Engineer: The target is the single-stranded DNA-binding protein of Hyphomicrobiales: MSIRNCAEFHIIGNVANIAKLEKVTKVTIAANLRTKKNNNWEDDPHFNTVNIWDKADREYIDGHIQKGDLVRAIGRVRESSYQDANGEKHYVVDLHAKDFARLAKKGE

The starting antibody Fv, its heavy (HC) and light (LC) chains each numbered sequentially, is: VH: EVKLEESGGGLVQPGGSLKLSCAASGFTVYKSFMSWVRQTPDKRLELVAATIPNDPDPYYPDSVKGRFTISRDRAKNTLYLQMSSLKSEDTAMYYCTREKYFSGSSVDYWGQGTLVTVSA VL: DIVMTQSQKFMSTSVGDRVTVTCKASQNVFDSVAWYQQKPGQSPKGLIYSATSRYSGVPDRFIGSGSGTDFTLTISNVQSGDLAEYFCQQDYNIRFTFGAGTKLELK

Predicted starting complex, target first:
């Protein structure tokens, strides 16, 4: 077997939100893919929420990362699910982080 | 030009329901951080629902959790707030808002508001 | 939740004066503070974001400062059109909260 199956993501962007839950920290990252519209370049941000489970990464984020910081997240793309308050099951794309790093502080 | 226009407010009895709408133009709602902020008669401002683009988990404070539901209609570029089990303390001007997301900043656009009055 | 405290409900001033509105956060919010102006019958309008940055079109006599827990909005050379209510807000996370407001009035 020379080739393994793979589903991965690599995101570089600015932190738009951080939500610390009991066992996971969710970081929403804005990747601004500027587009040309009517001969003008305009902001075209794309948002993805990355799930961070690693305890050391979570502690680092809780102490140091804020909205606006430039970060890099690398990990696996997975299907996941949750049940809402009515018991209905919803399927979502899970961006499971394996590597998370700050590249620059907000404003640098 | 960015515009936010709320509608659907009115007088309702305690225990009743209302659905607020916020028609947006000049930007795409489903790609944006959108919220509902209310201003009570004493002028206090309170977030009551917030969305994150491309994230299924809206935020609600405990005061409205389980009673209010925020949602979006992609085709109509419209934000909604479904309110149920209304109480007198829900009486407020309800604003539709958009949050600026680069540089970690704040609400950059407010609608004109729609008044909700809950009284017997 | 993060509590934003504006200790002065009212402030009296005159045209041309310098006035400082204060806001204190119950925990460190770094520079994640915004200021809003609201005139009677109108929606709030953004003045300052990230503690010190002015929104486009906001006159440079509106000066935001502070970091951590203590924040101020200074209005130099007060104009009659600046007579409004001013709110601070933390946006450190999606659960953003507001101060109770400070109303600026003529003497």
């Amino acid at each position: 077997m020379s080739i393994r199956n793979c589903a991965e993501f690599h995101i570089i962007g600015n932190v738009a939100n951080i939500a610390k839950l009991e066992k996971v920290t969710k970081v929403t990252i804005a990747a601004n893919l500027r587009t040309k519209k009517n001969n003008n370049w305009e902001d075209d941000p794309h948002f993805n929420t990355v799930n961070i489970w690693d305890k050391a990464d979570r502690e680092y984020i809780d102490g140091h990362i804020q909205k606006g910081d430039l970060v890099r997240a690398i990990g696996r793309v997975r299907e996941s699910s949750y049940q809402d308050a009515n018991g209905e099951k919803h399927y979502v794309v899970d961006l499971h982080a394996k590597d998370f790093a700050r590249l620059a502080k907000k404003g640098e | 030009e960015v515009k936010l226009e709320e509608s659907g407010g009115g007088l309702v009895q305690p225990g009743g329901s209302l659905k607020l709408s916020c028609a947006a133009s000049g930007f795409t709602v489903y790609k944006s951080f959108m919220s509902w902020v209310r201003q009570t008669p004493d002028k206090r401002l309170e977030l009551v629902a917030a969305t994150i683009p491309n994230d299924p988990d809206p935020y609600y404070p405990d005061s409205v959790k389980g009673r209010f539901t925020i949602s979006r209609d992609r085709a109509k570029n419209t934000l909604y707030l479904q309110m149920s089990s209304l109480k007198s303390e829900d009486t407020a001007m309800y604003y539709c808002t958009r949050e600026k997301y680069f540089s970690g900043s704040s609400v950059d656009y407010w609608g004109q508001g729609t008044l909700v009055t809950v009284s017997a | 939740d993060i509590v934003m405290t504006q200790s002065q409900k009212f402030m009296s001033t005159s045209v041309g004066d310098r006035v400082t509105v204060t806001c204190k956060a119950s925990q460190n919010v770094f520079d994640s503070v915004a200021w809003y102006q609201q005139k009677p019958g109108q929606s709030p309008k953004g003045l300052i974001y990230s503690a010190t940055s002015r929104y486009s079109g906001v006159p440079d006599r509106f000066i935001g400062s502070g970091s951590g827990t203590d924040f101020t909005l200074t209005i130099s050379n007060v104009q009659s059109g600046d007579l409004a209510e001013y709110f601070c807000q933390q946006d450190y996370n999606i659960r953003f909260t507001f101060g109770a407001g400070t109303k600026l009035e003529l003497k």

Analyst: All structures and binding changes here are computed predictions, not observations.

Engineer: HC Pro53 in CDR-H2 rests on target Phe47, and LC Asp31 in CDR-L1 forms a salt bridge with target Lys106. What is your verdict on HC P53T/LC D31P?

Analyst: Neutral; predicted binding is flat, so the start remains the running best. Thr53 keeps the Phe47 contact, while Pro31 merely packs against Lys106. The pose shifts, and new LC hydrogen bonds to target Gln66 and Lys106 may offset weakened CDR-H2 contacts.

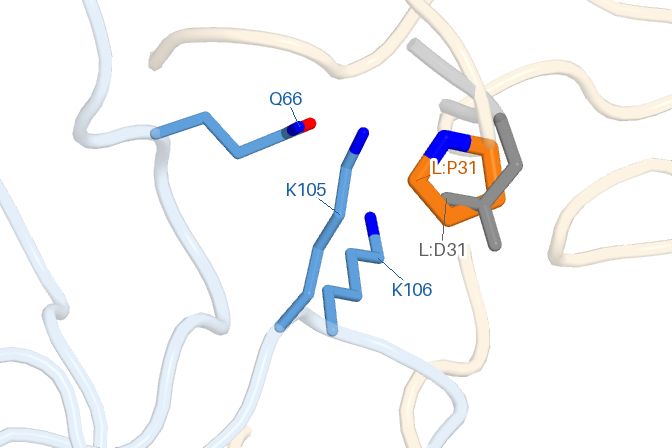
LC D31P near target Gln66 and Lys106, with the old side chain gray, the new one orange and target residues blue. Each close-up shows one of several predicted models, with close polar atoms joined by dashes; the text goes by what most predictions agree on, which may be fewer bonds.

Engineer: HC Tyr101 in CDR-H3 lies against target Pro45 and Phe47. LC Ser32 grazes target Gln66, while in CDR-L3, Asp91 hydrogen-bonds through its backbone to target Lys67 and Ile94 brushes target Asn17. Would HC Y101L/LC S32G/D91T/I94L hold more firmly?

Analyst: No, far less firmly, by prediction. No reliable pose emerges, so contacts cannot tell us which edit is responsible.

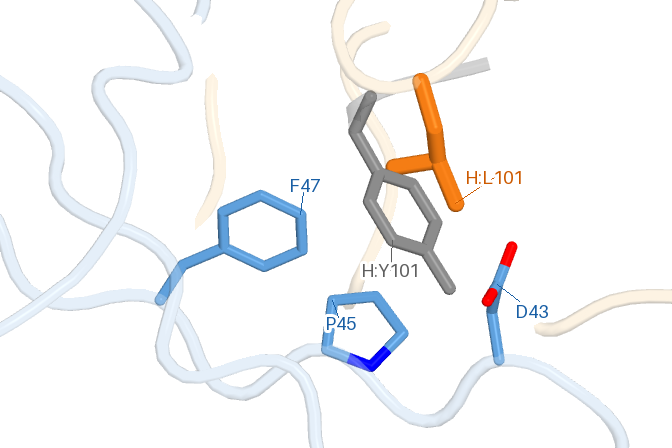
HC Y101L with target Asp43, Pro45 and Phe47.

Engineer: HC Ile52 sits on target Thr28, and HC Phe102 on target Asn32 and Pro45. Is HC I52F/F102I better or worse than the running best?

Analyst: Worse in the model. Phe52 lies against target Ala19 and Lys26 instead, and Ile102 makes no lasting contact. Either the added bulk at 52 or the lost packing at 102 could be the cost.

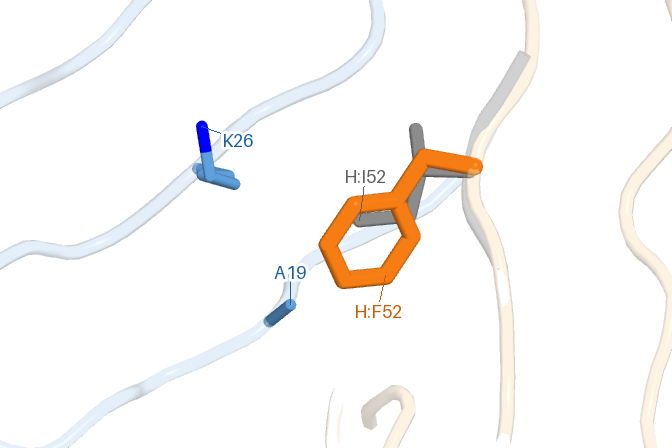
HC I52F beside target Ala19 and Lys26.

Engineer: HC Asn54 hydrogen-bonds to target Asn48 and the Phe47 backbone, and HC Pro56 nestles against target Tyr82 and Val92. HC Phe102 covers target Asn32 and Pro45, and HC Gly104 skims target Lys67. What happens with HC N54M/P56L/F102Y/G104E?

Analyst: Predicted binding falls steeply, with no trustworthy pose. Methionine cannot reproduce asparagine's side-chain hydrogen bonds, and replacing proline and glycine may reshape both loops, but these are guesses.

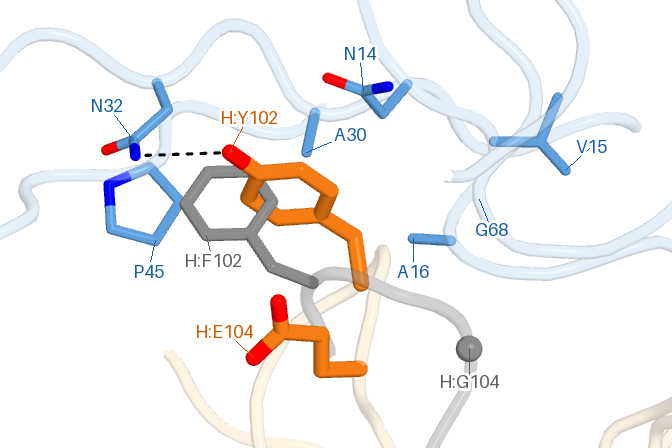
HC F102Y/G104E near target Ala16, Asn32 and Pro45.

Engineer: HC Phe102 still touches target Asn32 and Pro45, and LC Asp31 pairs with target Lys106. Rate HC F102Q/LC D31T: helps, hurts or neutral?

Analyst: It helps in the prediction and becomes the running best. Gln102 only brushes target Asp43, but Thr31 hydrogen-bonds to target Gln66 and Lys106, and LC Ser32 and Tyr92 also engage Gln66. That polar network plausibly outweighs the lost salt bridge, though neither edit is tested alone.

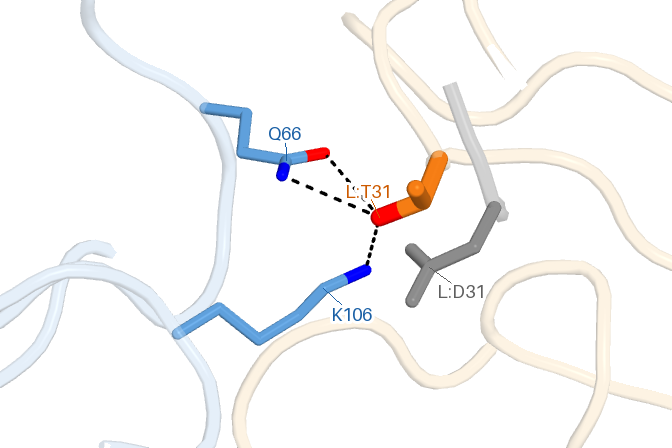
LC D31T with target Gln66 and Lys106.

Engineer: HC Lys31 in CDR-H1 hardly reaches target Phe47, and HC Ser103 rests on target Gly68. What is your verdict on HC K31R/S103D?

Analyst: Neutral; computed binding is about level. Arg31 gains a salt bridge with target Asp44 and a hydrogen bond to the Pro45 backbone. Asp103 only grazes target Lys106, and LC Ser32 and Tyr92 lose hydrogen bonds, so gains and losses may cancel.

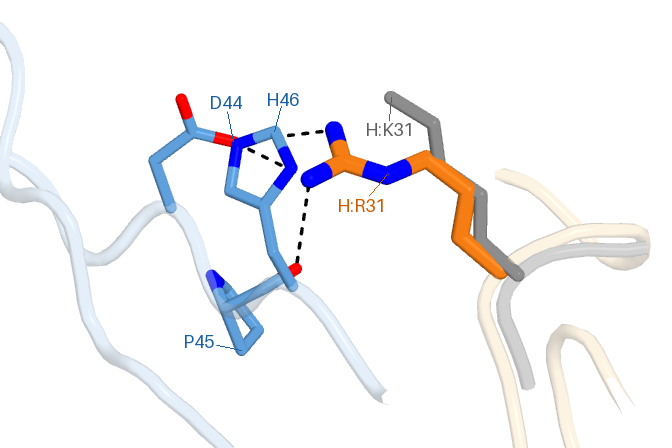
HC K31R with target Asp44, Pro45 and His46.

Engineer: HC Ile52 contacts target Thr28, and LC Phe30 lies along target Gly63, His64 and Gln66. Would HC I52F/LC F30Y grip more firmly?

Analyst: No, the predicted grip is much weaker, and no dependable pose appears. This is another setback involving Phe52, which suggests the ring fits poorly against the target's strands, although Tyr30 could contribute.

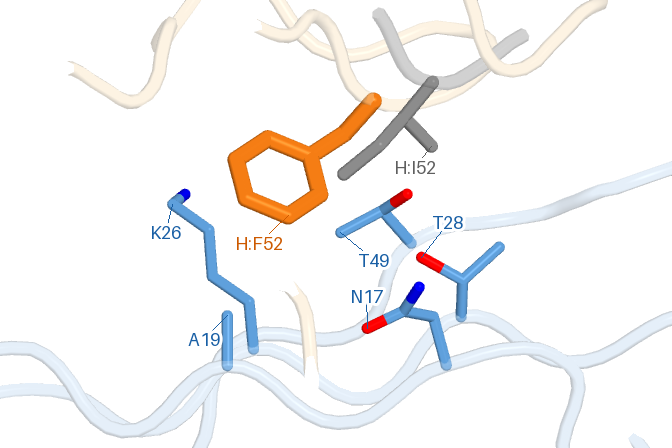
HC I52F near target Ala19, Lys26, Thr28 and Thr49.

Engineer: HC Tyr101 hydrogen-bonds to target Asp43 and covers Pro45 and Phe47, while LC Phe30 lines the target's Gly63–Gln66 loop. Is HC Y101T/LC F30Y better or worse?

Analyst: Worse, as modelled. Thr101 retains only Phe47, and Tyr30 only Gln66. HC Glu99 loses its salt bridge with target Lys67, and LC Thr31 and Ser32 lose backbone bonds to Gln66. In this setting, the thinner contact probably explains the drop.

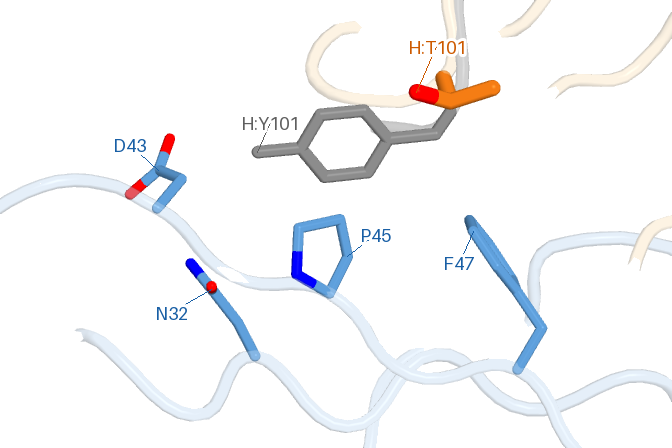
HC Y101T with target Asp43, Pro45 and Phe47.

Engineer: HC Ile52 meets target Thr28, HC Tyr101 target Asp43, Pro45 and Phe47, HC Ser103 target Gly68, and LC Phe30 the target's Gly63–Gln66 loop. What happens with HC I52F/Y101L/S103D/LC F30Y?

Analyst: Expected binding decreases sharply. Without a credible pose the cause is unclear, though Phe52 and Leu101 have both appeared in weaker candidates.

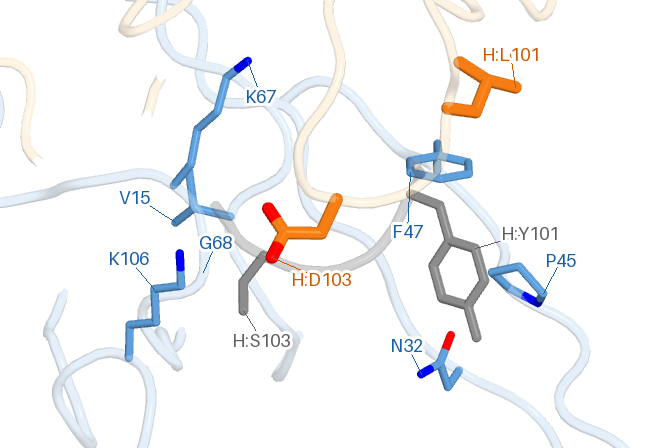
HC Y101L/S103D near target Pro45, Phe47, Lys67 and Gly68.

Engineer: HC Lys31 skims target Phe47, and HC Ser105 has no stable target contact. How do you rate HC K31R/S105G?

Analyst: It helps predicted binding and is the new running best. Arg31 again reaches target Asp44 and the Pro45 backbone, and the Gly105 backbone hydrogen-bonds to target Lys67. Since K31R was neutral alongside S103D, either glycine's flexibility helps or Asp103 masked arginine's benefit.

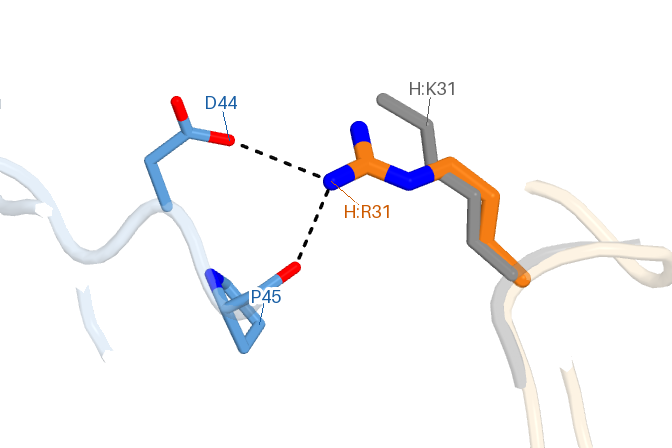
HC K31R beside target Asp44 and Pro45.

Engineer: HC Pro53 touches target Phe47, HC Pro58 makes no regular contact, and HC Tyr101 covers target Ala30, Pro45 and Phe47. LC Phe30 meets target Gly63, His64 and Gln66. Your verdict on HC P53L/P58A/Y101T/LC F30Y?

Analyst: Favourable; predicted binding goes up, and all four edits enter the running best. Leu53 keeps Phe47 and adds a backbone hydrogen bond to target Thr49. Tyr30 bonds to the Gly63 backbone, while Ala58 and Thr101 only brush the target. The pose shifts, moving HC Ile52 from target Thr28 onto Ala19 and Lys26. Y101T/F30Y hurt earlier, so removing the prolines may let CDR-H2 settle differently, though the background has also changed.

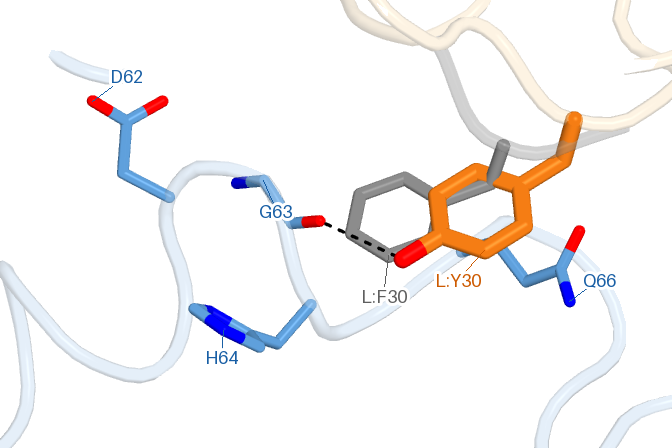
LC F30Y with target Gly63, His64 and Gln66.

Engineer: LC Tyr30 bonds to the target Gly63 backbone and leans on Gln66. LC Asp91 holds target Lys67 by a salt bridge and a backbone hydrogen bond. Would LC Y30N/D91Y hold more firmly?

Analyst: No, far less firmly in the model. Asn30 hydrogen-bonds to Gln66 and Tyr91 keeps the backbone bond, but the salt bridge disappears, as does HC packing on target Ala16 and Pro45. Swapping the acid for a bulky neutral ring is a likely cause.

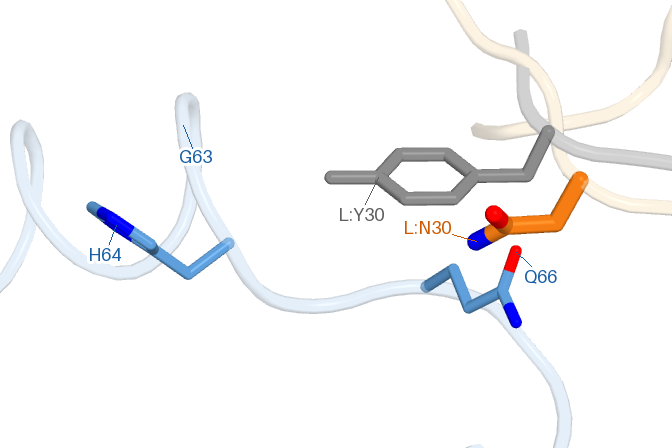
LC Y30N with target Gly63, His64 and Gln66.

Engineer: HC Asp55 packs against target Lys26 and Thr49, pairing with the lysine's charge, and HC Gln102 touches target Pro45. Is HC D55L/Q102D better or worse?

Analyst: Predicted to be worse. Leu55 keeps only Thr49, and Asp102 merely grazes target Ala16 and Phe47. Leucine cannot complement Lys26, which probably matters, although the lost Pro45 contact may too.

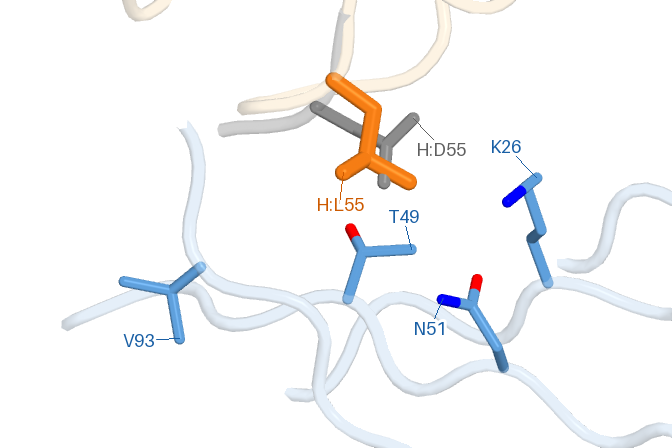
HC D55L near target Lys26, Thr49 and Asn51.

Engineer: HC Gly105 now just brushes target Lys67, and LC Tyr30 contacts target Gly63 and Gln66. What happens with HC G105R/LC Y30H?

Analyst: Computed binding decreases greatly. His30 keeps only Gln66. The Arg105 backbone bonds to Lys67, but HC Ser103 and Gly104 lose target Ala16, and Gly104 also releases Lys67. Despite gains elsewhere, a large cation beside that lysine may unseat CDR-H3.

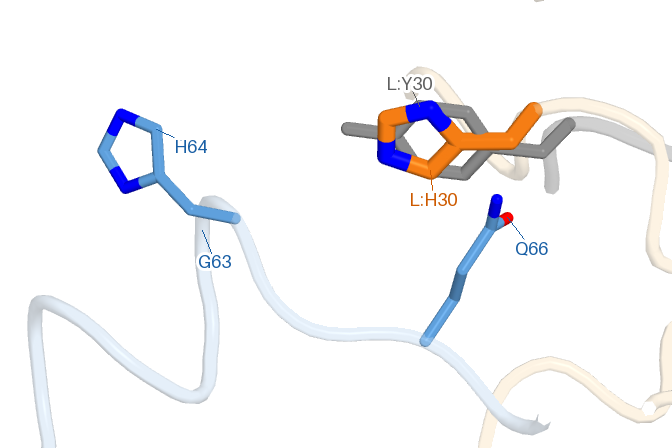
LC Y30H with target Gly63, His64 and Gln66.

Engineer: LC Tyr30 has those same Gly63 and Gln66 contacts, and LC Asn93 rests on target Ile18. How do you rate LC Y30G/N93D?

Analyst: Neutral in the prediction. Asp93 keeps Ile18, Gly30 loses steady contact, and LC Tyr92 gives up target Gly63 and His64, while HC Gln102 gains a bond to target Asn32. The contacts don't explain so little change, but Tyr30 seems dispensable, pointing to D91Y and G105R in the earlier drops.

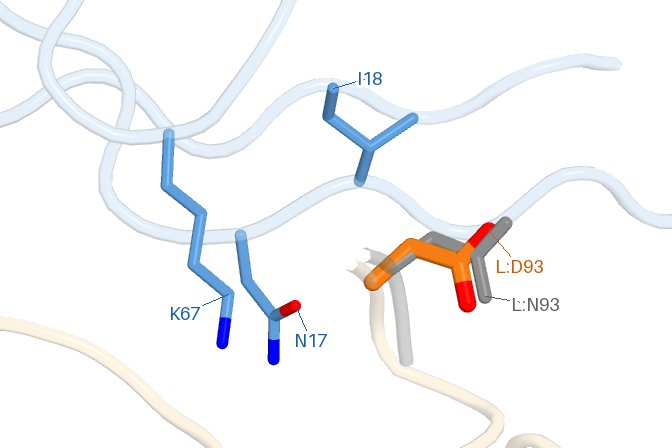
LC N93D with target Asn17, Ile18 and Lys67.

Engineer: HC Gln102 sits on target Pro45, and LC Tyr30 on target Gly63 and Gln66. Your verdict on HC Q102F/LC Y30F?

Analyst: Neutral; modelled binding is flat. Phe102 spreads across target Asn32, Asp43 and Pro45, while Phe30 keeps Gln66 but lacks the hydroxyl to bond with Gly63. The changes may balance, or both may matter little.

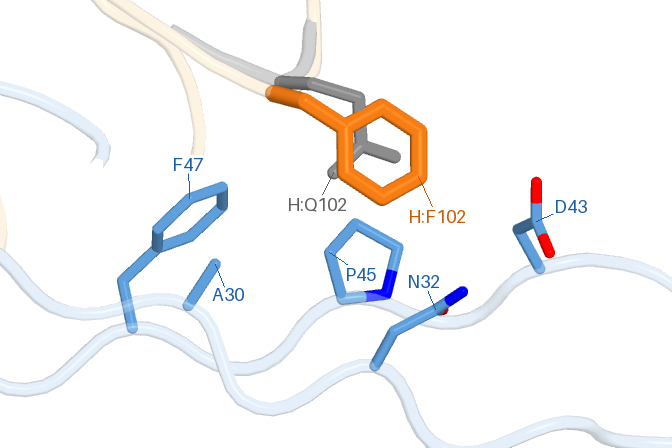
HC Q102F with target Asn32, Asp43 and Pro45.

Engineer: HC Ser103 lies against target Ala16, and the HC Gly104 backbone hydrogen-bonds to the Ala16 backbone and to Lys67. Would HC S103I/G104H hold more firmly?

Analyst: No, less firmly, by prediction. Ile103 makes only glancing contacts, His104 has no lasting ones, and LC Asp91 loses its salt bridge with Lys67. Larger side chains probably keep the loop's backbone from approaching the target strand.

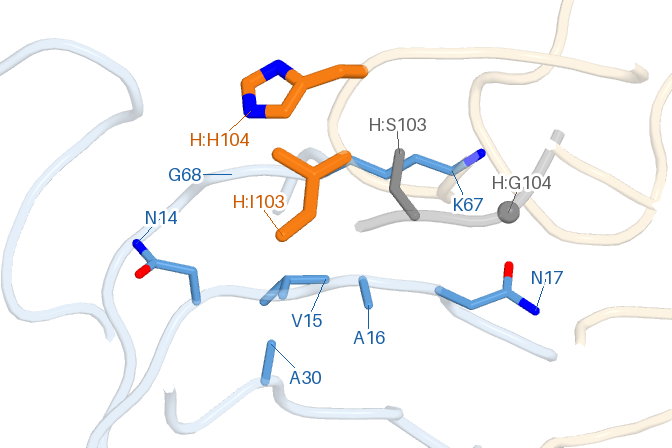
HC S103I/G104H near target Ala16, Lys67 and Gly68.

Engineer: Which design is best overall?

Analyst: The one carrying HC K31R/P53L/P58A/Y101T/F102Q/S105G and LC F30Y/D31T, predicted to bind far better than the start: VH: EVKLEESGGGLVQPGGSLKLSCAASGFTVYRSFMSWVRQTPDKRLELVAATILNDPDAYYPDSVKGRFTISRDRAKNTLYLQMSSLKSEDTAMYYCTREKTQSGGSVDYWGQGTLVTVSA VL: DIVMTQSQKFMSTSVGDRVTVTCKASQNVYTSVAWYQQKPGQSPKGLIYSATSRYSGVPDRFIGSGSGTDFTLTISNVQSGDLAEYFCQQDYNIRFTFGAGTKLELK

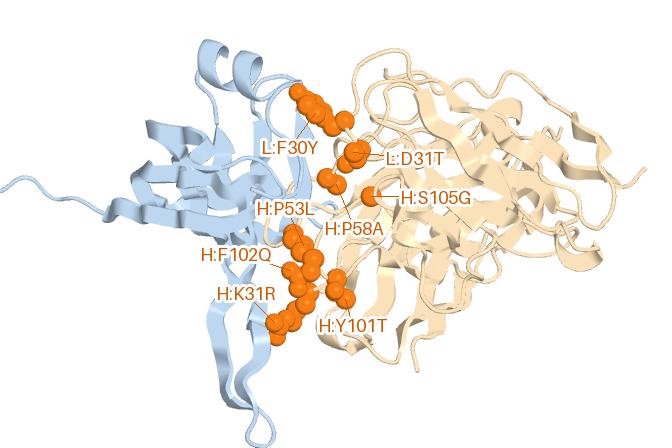
The whole final complex, target pale blue and binder pale orange, with side chains that differ from the start as orange spheres.

Engineer: What does this target want from a binder?

Analyst: The predictions favor hydrophobic packing on its strands: HC Phe33 and Leu53 on target Phe47, HC Ile52 on target Ala19, HC Pro56 on target Tyr82 and Val92, and LC Ile94 along target Asn17 to Ala19. They favor acids facing its lysines, with HC Asp55 and Asp57 at Lys26 and LC Asp91 at Lys67, although LC Thr31 serves at Lys106. Hydrogen bonds to the target backbone come from HC Asn54, HC Gly104, LC Tyr92 and LC Ile94, and HC 103 to 105 appear best kept small.

HC 102 accepts glutamine or phenylalanine, and LC 30 looks tolerant. Since every candidate combines edits, the cautions are inferences: avoid phenylalanine at HC 52, leucine at HC 101, bulk at HC 104 or 105, and loss of the acid at HC 55 or LC 91.